Mutating a minibinder against a Cryomorphaceae sigma factor sensor

The target was a sensor of an ECF-type sigma factor from unclassified Cryomorphaceae, possibly just one domain of the protein. Its site was largely helical, with a hydrophobic patch beside a stretch rich in arginine and lysine. Every structure and binding effect described here was predicted by computer, and none was measured.

Target sequence: MIKNLIIALAIIGTAASAQTRPNPGQRPGARPGQAKERIESAKIGFITRELQLTPDEAKAFWPIYNAMEDELKKANRDPLREGLKTVRGEGGIDNLSDAQARELLAEIDKVGAEREAVRRTYQKEFLKVLPPQKVLKLHVAERKFKQEVMERLRDARKGEGPAPRT

Starting binder, 88 residues: DDDDDDEKEEIIEYLLSLALKLMDKLAKEDDEEIIDIGEALYDFLMDELEEVKNNGDINVEEVIINIIIFLAADLDDDEFKKVIDALF

Computed backbone of the complex, before any changes:
């Protein structure tokens, strides 16, 4: 089962969507970042549609949303950066002292609290440009989008599943 | 219901274990493209960890499948193999 899933994921990764093709044949079999750009573009369309954003709302909302996402990424990456310095300095995670390992786990565990603080700050900013009902819907829409992306990627294996006839 | 709490705690422990294993791999990696992929996977793991903590309806197999699907979105076969070897 897992092996068939790995094959499907590889096919999905190489079967990137029909994006603009600026330079054919430069790096055969590898187009890094193109799927992420398609996913981000689809996210904008999905959330705009799900929240029924007017053109004026969308124009004001999206710069704020992008700023929030940058802050969320920073909240993820600051503990990662510090942890990488520690692990590199000791030559691998197996060489960490108990105190170092506890600190690393504590820093990773704090990521949730840092992300929640970022979301709370930006909720105030969203309320400046959206009605409260649309701000409430945003959290649901984000979860729905993630689920839809995962379902579409799973469906790319339709017909290739491990359900043989005989 | 007691099985749901045990499963949620198991998923959290698994995600933390993956994050630590990924961090160990990244600390040893010099390939910039693999580092970029590993950092993106770390961001995804943090999103999944938050989702599991805030949502009671998470299934372990679904989390694992979502991680694998996320990884394959931008990878060619050689990159995917490297990342899969790091995880399994």
């Amino acid at each position: 089962m897992i092996k068939n899933l790995i094959i499907a994921l590889a096919i999905i990764g190489t079967a990137a969507s029909a994006q603009t093709r600026p330079n054919p044949g430069q790096r055969p079999g590898a187009r890094p970042g193109q799927a992420k750009e398609r996913i981000e573009s689809a996210k904008i369309g999905f959330i705009t549609r799900e929240l029924q954003l007017t053109p004026d709302e969308a124009k004001a909302f999206w710069p704020i949303y992008n700023a929030m996402e940058d802050e969320l990424k920073k909240a993820n990456r600051d503990p990662l950066r510090e942890g990488l310095k520690t692990v590199r300095g000791e030559g691998g995670i197996d060489n960490l002292s108990d105190a170092q390992a506890r600190e690393l786990l504590a820093e990773i565990d704090k990521v949730g609290a840092e992300r929640e603080a970022v979301r709370r700050t930006y909720q105030k900013e969203f309320l400046k440009v959206l009605p409260p009902q649309k701000v409430l819907k945003l959290h649901v829409a984000e979860r729905k989008f993630k689920q839809e992306v995962m379902e579409r990627l799973r469906d790319a294996r339709k017909g290739e599943g491990p359900a043989p006839r005989t | 219901d007691d099985d749901d709490d045990d499963e949620k705690e198991e998923i959290i422990e698994y995600l933390l274990s993956l994050a630590l294993k990924l961090m160990d791999k990244l600390a040893k990696e010099d390939d910039e493209e693999i580092i970029d992929i590993g950092e993106a996977l770390y961001d995804f793991l943090m999103d999944e960890l938050e989702e599991v903590k805030n949502n009671g309806d998470i299934n372990v197999e679904e989390v694992i499948i979502n991680i694998i699907i996320f990884l394959a979105a931008d990878l060619d076969d050689d990159e995917f193999k490297k990342v899969i070897d790091a995880l399994f």

Initially, the binder's first helix lay against the hydrophobic patch, including target Leu80, Leu84, Leu104 and Ile108. Its second helix paired acidic side chains with target Arg77, Arg115, Arg119, Arg143 and Lys146, and its third reached target Met150, Leu153 and Arg154. Each candidate added one mutation to the current lead, the best binder so far, and was compared with it.

1. The first mutation was methionine 46 to tryptophan, in the second helix, where the methionine touched target Asn76, Ile108 and Val111. Predicted affinity increased greatly, making this the current lead. Tryptophan kept those partners and added target Arg115, while the binder shifted and gave up some contacts elsewhere. The broad indole ring probably covered this partly hydrophobic surface more fully.

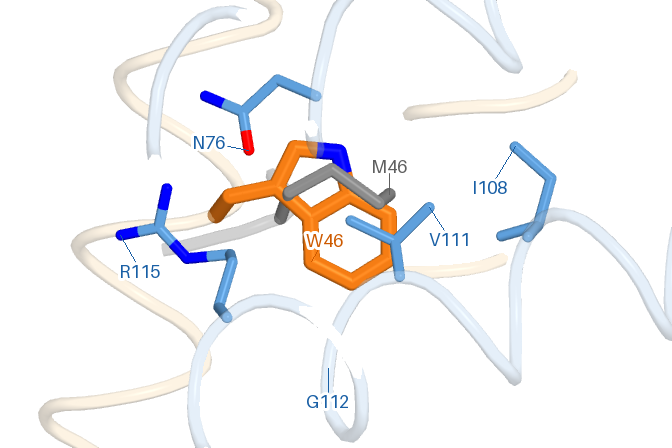
Methionine 46 to tryptophan near target Asn76, Ile108, Val111 and Arg115, with the old side chain gray, the new one orange and target residues blue. Dashes in these pictures mark polar contacts in a single prediction; the discussion ignores those that don't recur across predictions.

2. Next came phenylalanine 88 to alanine, at the binder's C-terminus, which had no lasting contact with the target. This was predicted to weaken binding and was dropped. Alanine found no partner either, but the binder moved and its Asp74 lost a hydrogen bond to the backbone of target Ala35. The effect may have been indirect, perhaps through the binder's own packing.

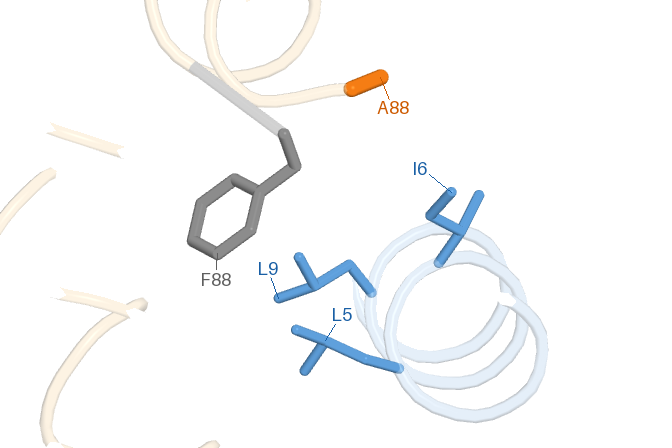
Phenylalanine 88 to alanine, with target Leu5, Ile6 and Leu9.

3. In the third helix, alanine 73 to isoleucine replaced a small residue touching target Leu153. The candidate was predicted to bind better and became the current lead, retaining Trp46. Isoleucine also reached target Leu5, Ala35 and Lys36. In the adjusted complex, target Lys36 gained a salt bridge to binder Asp74 and a hydrogen bond to the backbone of binder Phe70. The larger hydrophobic group likely filled spare room and helped seat its neighbors.

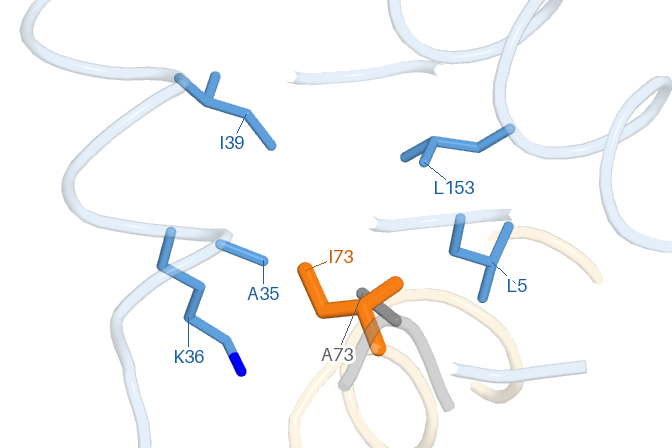
Alanine 73 to isoleucine among target Leu5, Ala35, Lys36, Ile39 and Leu153.

4. Aspartate 30 to glutamate lengthened a loop residue that had no regular target partner. The mutation was predicted to be neutral and was not kept. Glutamate also stayed clear of the target, which probably explained the tolerance, although some contacts around binder Ile73 and Asp74 were rearranged.

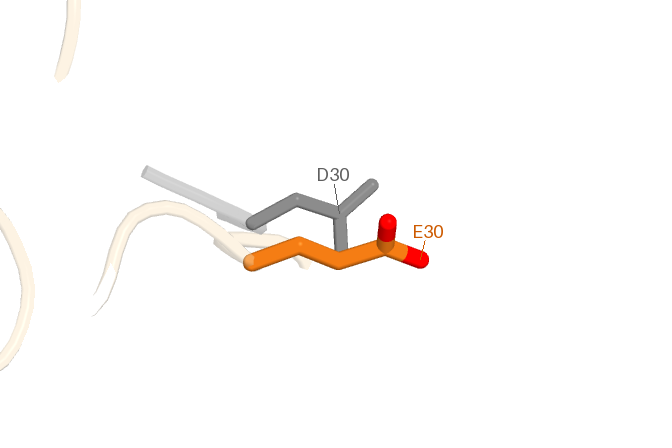
Aspartate 30 to glutamate, with no target residue near enough to draw.

5. Aspartate 74 to asparagine altered a loop residue that touched target Pro32, Gly33 and Ala35, hydrogen-bonded to the Ala35 backbone and formed a salt bridge with target Lys36. Predicted affinity decreased sharply, so the current lead stood. Asparagine only grazed Pro32 and Lys36, and binder Phe70 lost its hold on that lysine. Since the two side chains are similar in size, losing the charge was a likely cause.

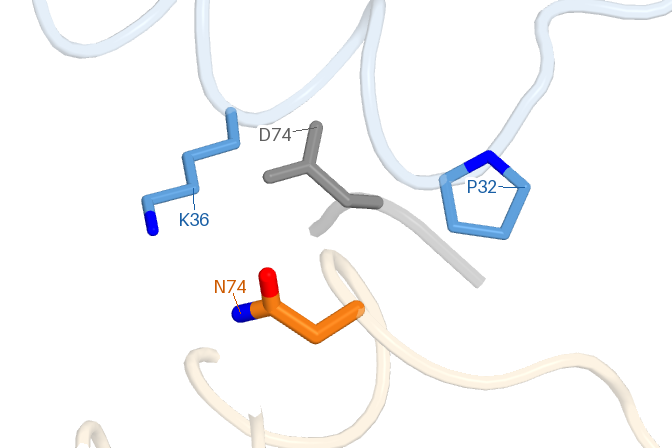
Aspartate 74 to asparagine near target Pro32 and Lys36, with the old binder overlaid on the new pose.

6. Aspartate 74 to serine put a short hydroxyl side chain in place of the same partner of target Ala35 and Lys36. It was predicted to be strongly deleterious and was discarded. Serine merely brushed target Pro32, while binder Phe70 parted from Lys36 and binder Ile73 from Ala35. A small, uncharged group apparently could not hold this cluster together.

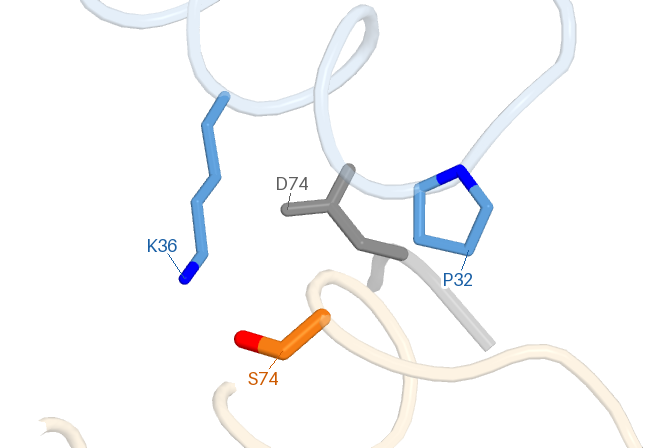
Aspartate 74 to serine near target Pro32 and Lys36, with the old binder superimposed on the new pose.

7. One position along, leucine 75 to methionine changed a loop residue in faint contact with target Ile2. Predicted affinity stayed about level, and leucine was retained. The binder repositioned, and the methionine's backbone hydrogen-bonded to target Arg27. A flexible side chain of similar size seemed an adequate substitute, though the new contacts brought no clear advantage.

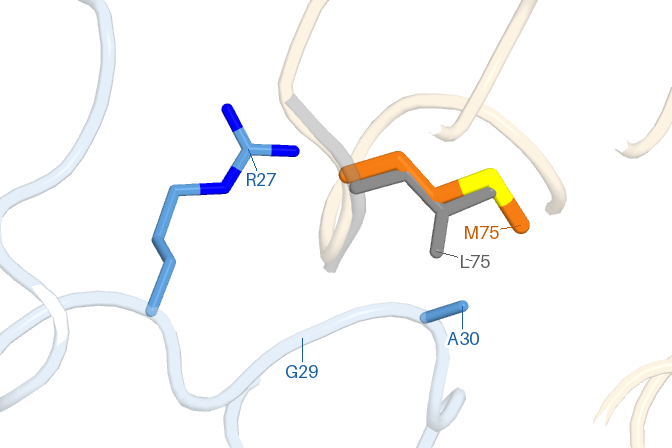
Leucine 75 to methionine near target Arg27, Gly29 and Ala30, with the old binder overlaid on the new pose.

8. Methionine 23 to isoleucine involved a first-helix residue nestled against target Leu80, Gly83, Leu84 and Leu104. Binding was predicted to be essentially unchanged, and the mutation was not carried forward. Isoleucine no longer reached Leu104 but kept the rest, presumably supplying enough hydrophobic surface for this patch.

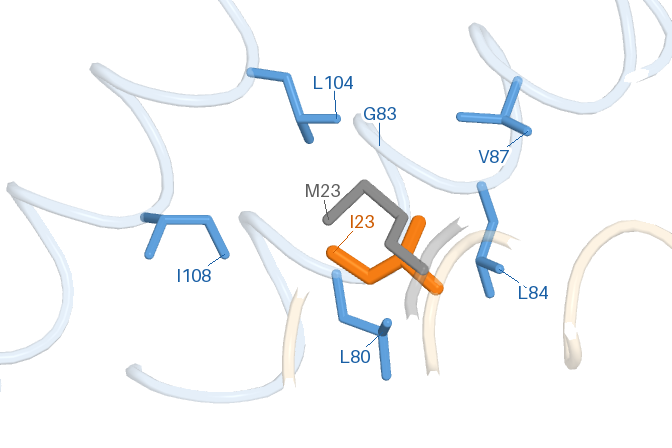
Methionine 23 to isoleucine among target Leu80, Gly83, Leu84, Val87, Leu104 and Ile108.

9. Leucine 75 to isoleucine swapped the residue skimming target Ile2 for its isomer. This was predicted to diminish binding severely and was set aside. Isoleucine had no persistent target contact, and in the shifted complex binder Phe70 let go of target Lys36 and binder Asn55 of target Arg143. Branching close to the backbone may have disturbed the loop carrying Asp74, something methionine would avoid.

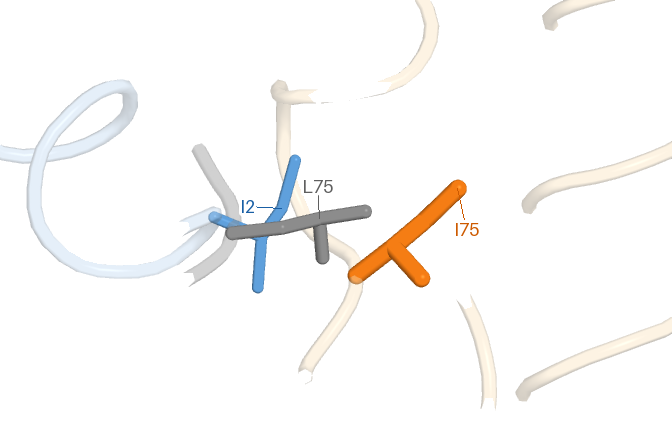
Leucine 75 to isoleucine near target Ile2, with the old binder laid over the new pose.

10. Asparagine 55 to isoleucine changed a loop residue resting against target Arg143. The candidate was predicted to bind far worse and went no further. The binder could not be placed reliably, so its new contacts were unknown. Asparagine can adopt turn conformations that isoleucine disfavors, which offered one possible explanation.

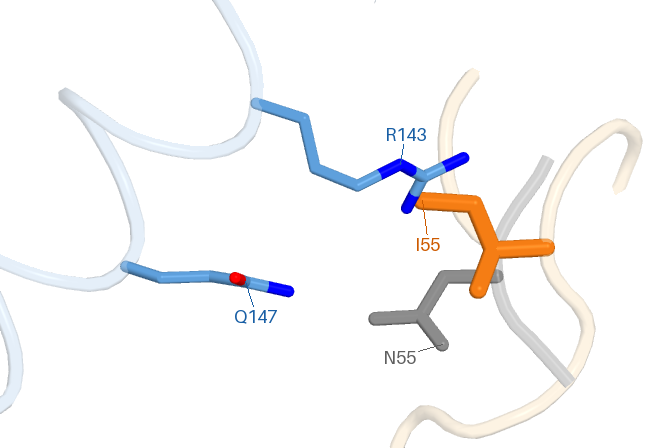
Asparagine 55 to isoleucine near target Arg143 and Gln147, with the variant overlaid on the earlier design's pose.

11. With methionine 23 to glutamate, an acid replaced the side chain lying against target Leu80, Gly83, Leu84 and Leu104. Predicted affinity decreased steeply, and methionine stayed. No trustworthy arrangement of the complex emerged. Burying a charge among leucines would be costly, which fitted the earlier tolerance of hydrophobic isoleucine.

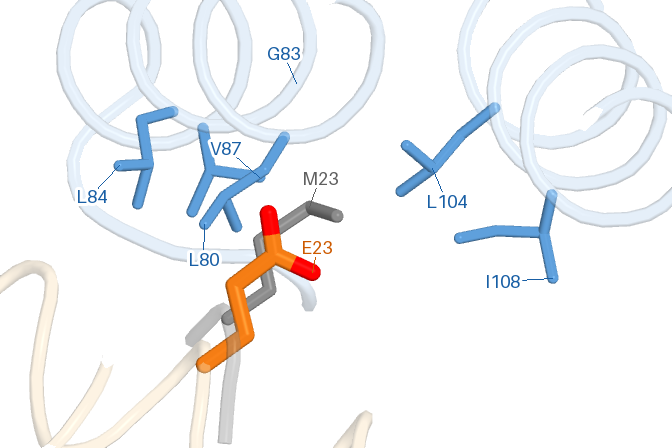
Methionine 23 to glutamate among target Leu80, Gly83, Leu84, Val87, Leu104 and Ile108, with the variant laid over the earlier design's pose.

12. Asparagine 54 to aspartate added a charge in the second helix, at a position in marginal contact with target Arg143. The predicted effect on binding was negligible, leaving the current lead in place. Aspartate remained just as peripheral, and binder Glu51 lost its salt bridge to that arginine. The extra acid seemed poorly placed to form a useful pair.

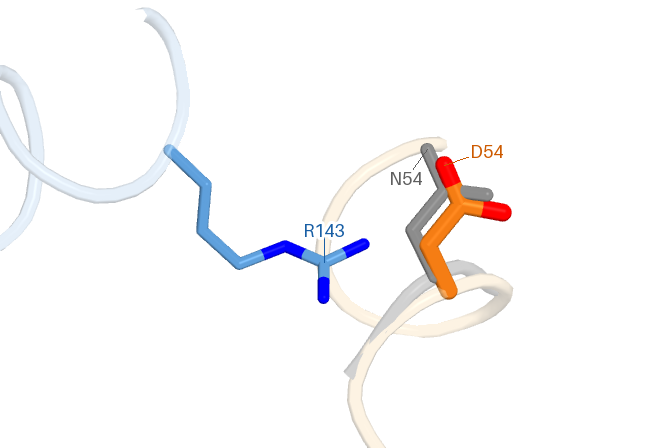
Asparagine 54 to aspartate beside target Arg143.

13. Tryptophan 46 to methionine restored the original residue, with Ile73 now present, removing the ring that touched target Asn76, Ile108, Val111 and Arg115. The reversion was predicted to weaken binding greatly and was not adopted. Methionine missed Arg115, and the distant contacts between binder Phe70 and target Lys36 disappeared too. This suggested that tryptophan helped position the whole binder, a role Ile73 could not cover.

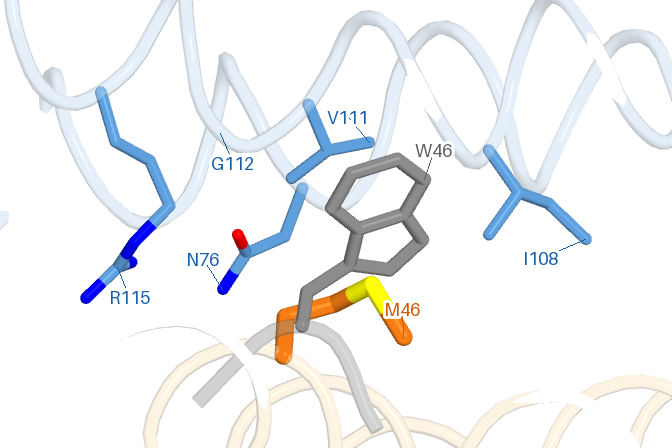
Tryptophan 46 to methionine near target Asn76, Ile108, Val111, Gly112 and Arg115.

14. Aspartate 74 to glutamate kept the charge but lengthened the side chain that bonded to target Ala35 and Lys36. A large decrease in affinity was predicted, so aspartate remained. Glutamate made only glancing contact with target Pro32 and Lys36, and binder Phe70 again detached from the lysine. Together with asparagine and serine, this implied that the position needed both the negative charge and aspartate's short reach.

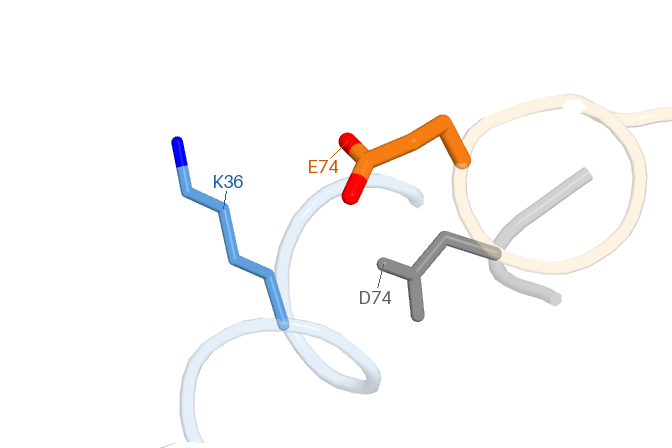
Aspartate 74 to glutamate near target Lys36, with the old binder overlaid on the new pose.

15. Leucine 75 to tyrosine put an aromatic ring where leucine had lightly touched target Ile2. It was predicted to bind much worse and was not kept. Tyrosine settled against target Pro32, but binder Phe70 and Ile73 both lost target Lys36. As with isoleucine, a shape less accommodating than leucine or methionine may have unsettled the loop.

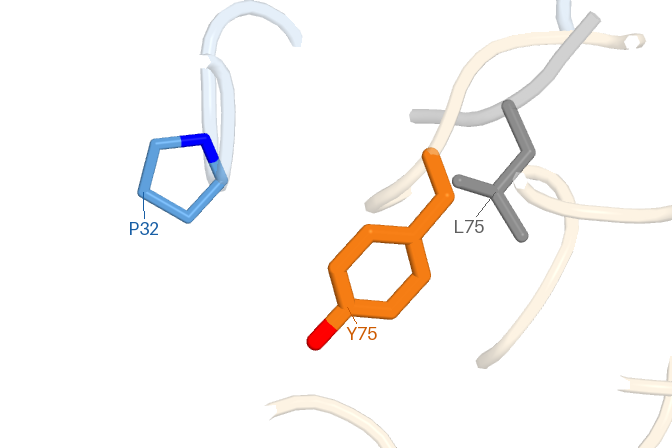
Leucine 75 to tyrosine near target Pro32, with the old binder superimposed on the new pose.

The best design overall was candidate 3, combining methionine 46 to tryptophan with alanine 73 to isoleucine. It was predicted to bind far better than the starting binder, with a confidently modelled interface.

Final sequence: DDDDDDEKEEIIEYLLSLALKLMDKLAKEDDEEIIDIGEALYDFLWDELEEVKNNGDINVEEVIINIIIFLAIDLDDDEFKKVIDALF

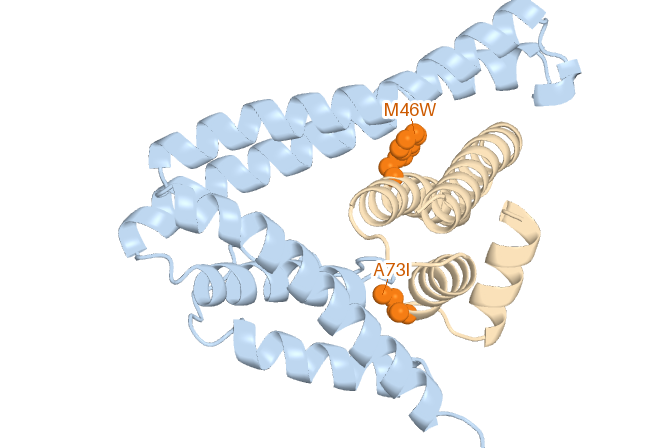
The whole final complex, with the target pale blue, the binder pale orange and side chains that differ from the start as orange spheres.

For this target, the predictions favored tryptophan at binder position 46, spanning target Ile108, Val111 and Arg115, and isoleucine at 73, between target Leu5, Ala35 and Leu153. They favored aspartate specifically at 74, facing target Lys36, and a hydrophobic methionine or isoleucine at 23, against the target's leucine patch. Binder Glu39, Asp43, Asp47, Glu48, Glu50 and Glu51 matched the target's basic stretch in the model, though none was mutated.

The predictions also favored keeping binder Asn55, Phe88 and leucine or methionine at 75, despite their sparse contacts. They argued against glutamate at 23, isoleucine at 55, isoleucine or tyrosine at 75, and even conservative replacements of Asp74. Above all, they favored preserving the grip of binder Phe70, Ile73 and Asp74 on target Lys36.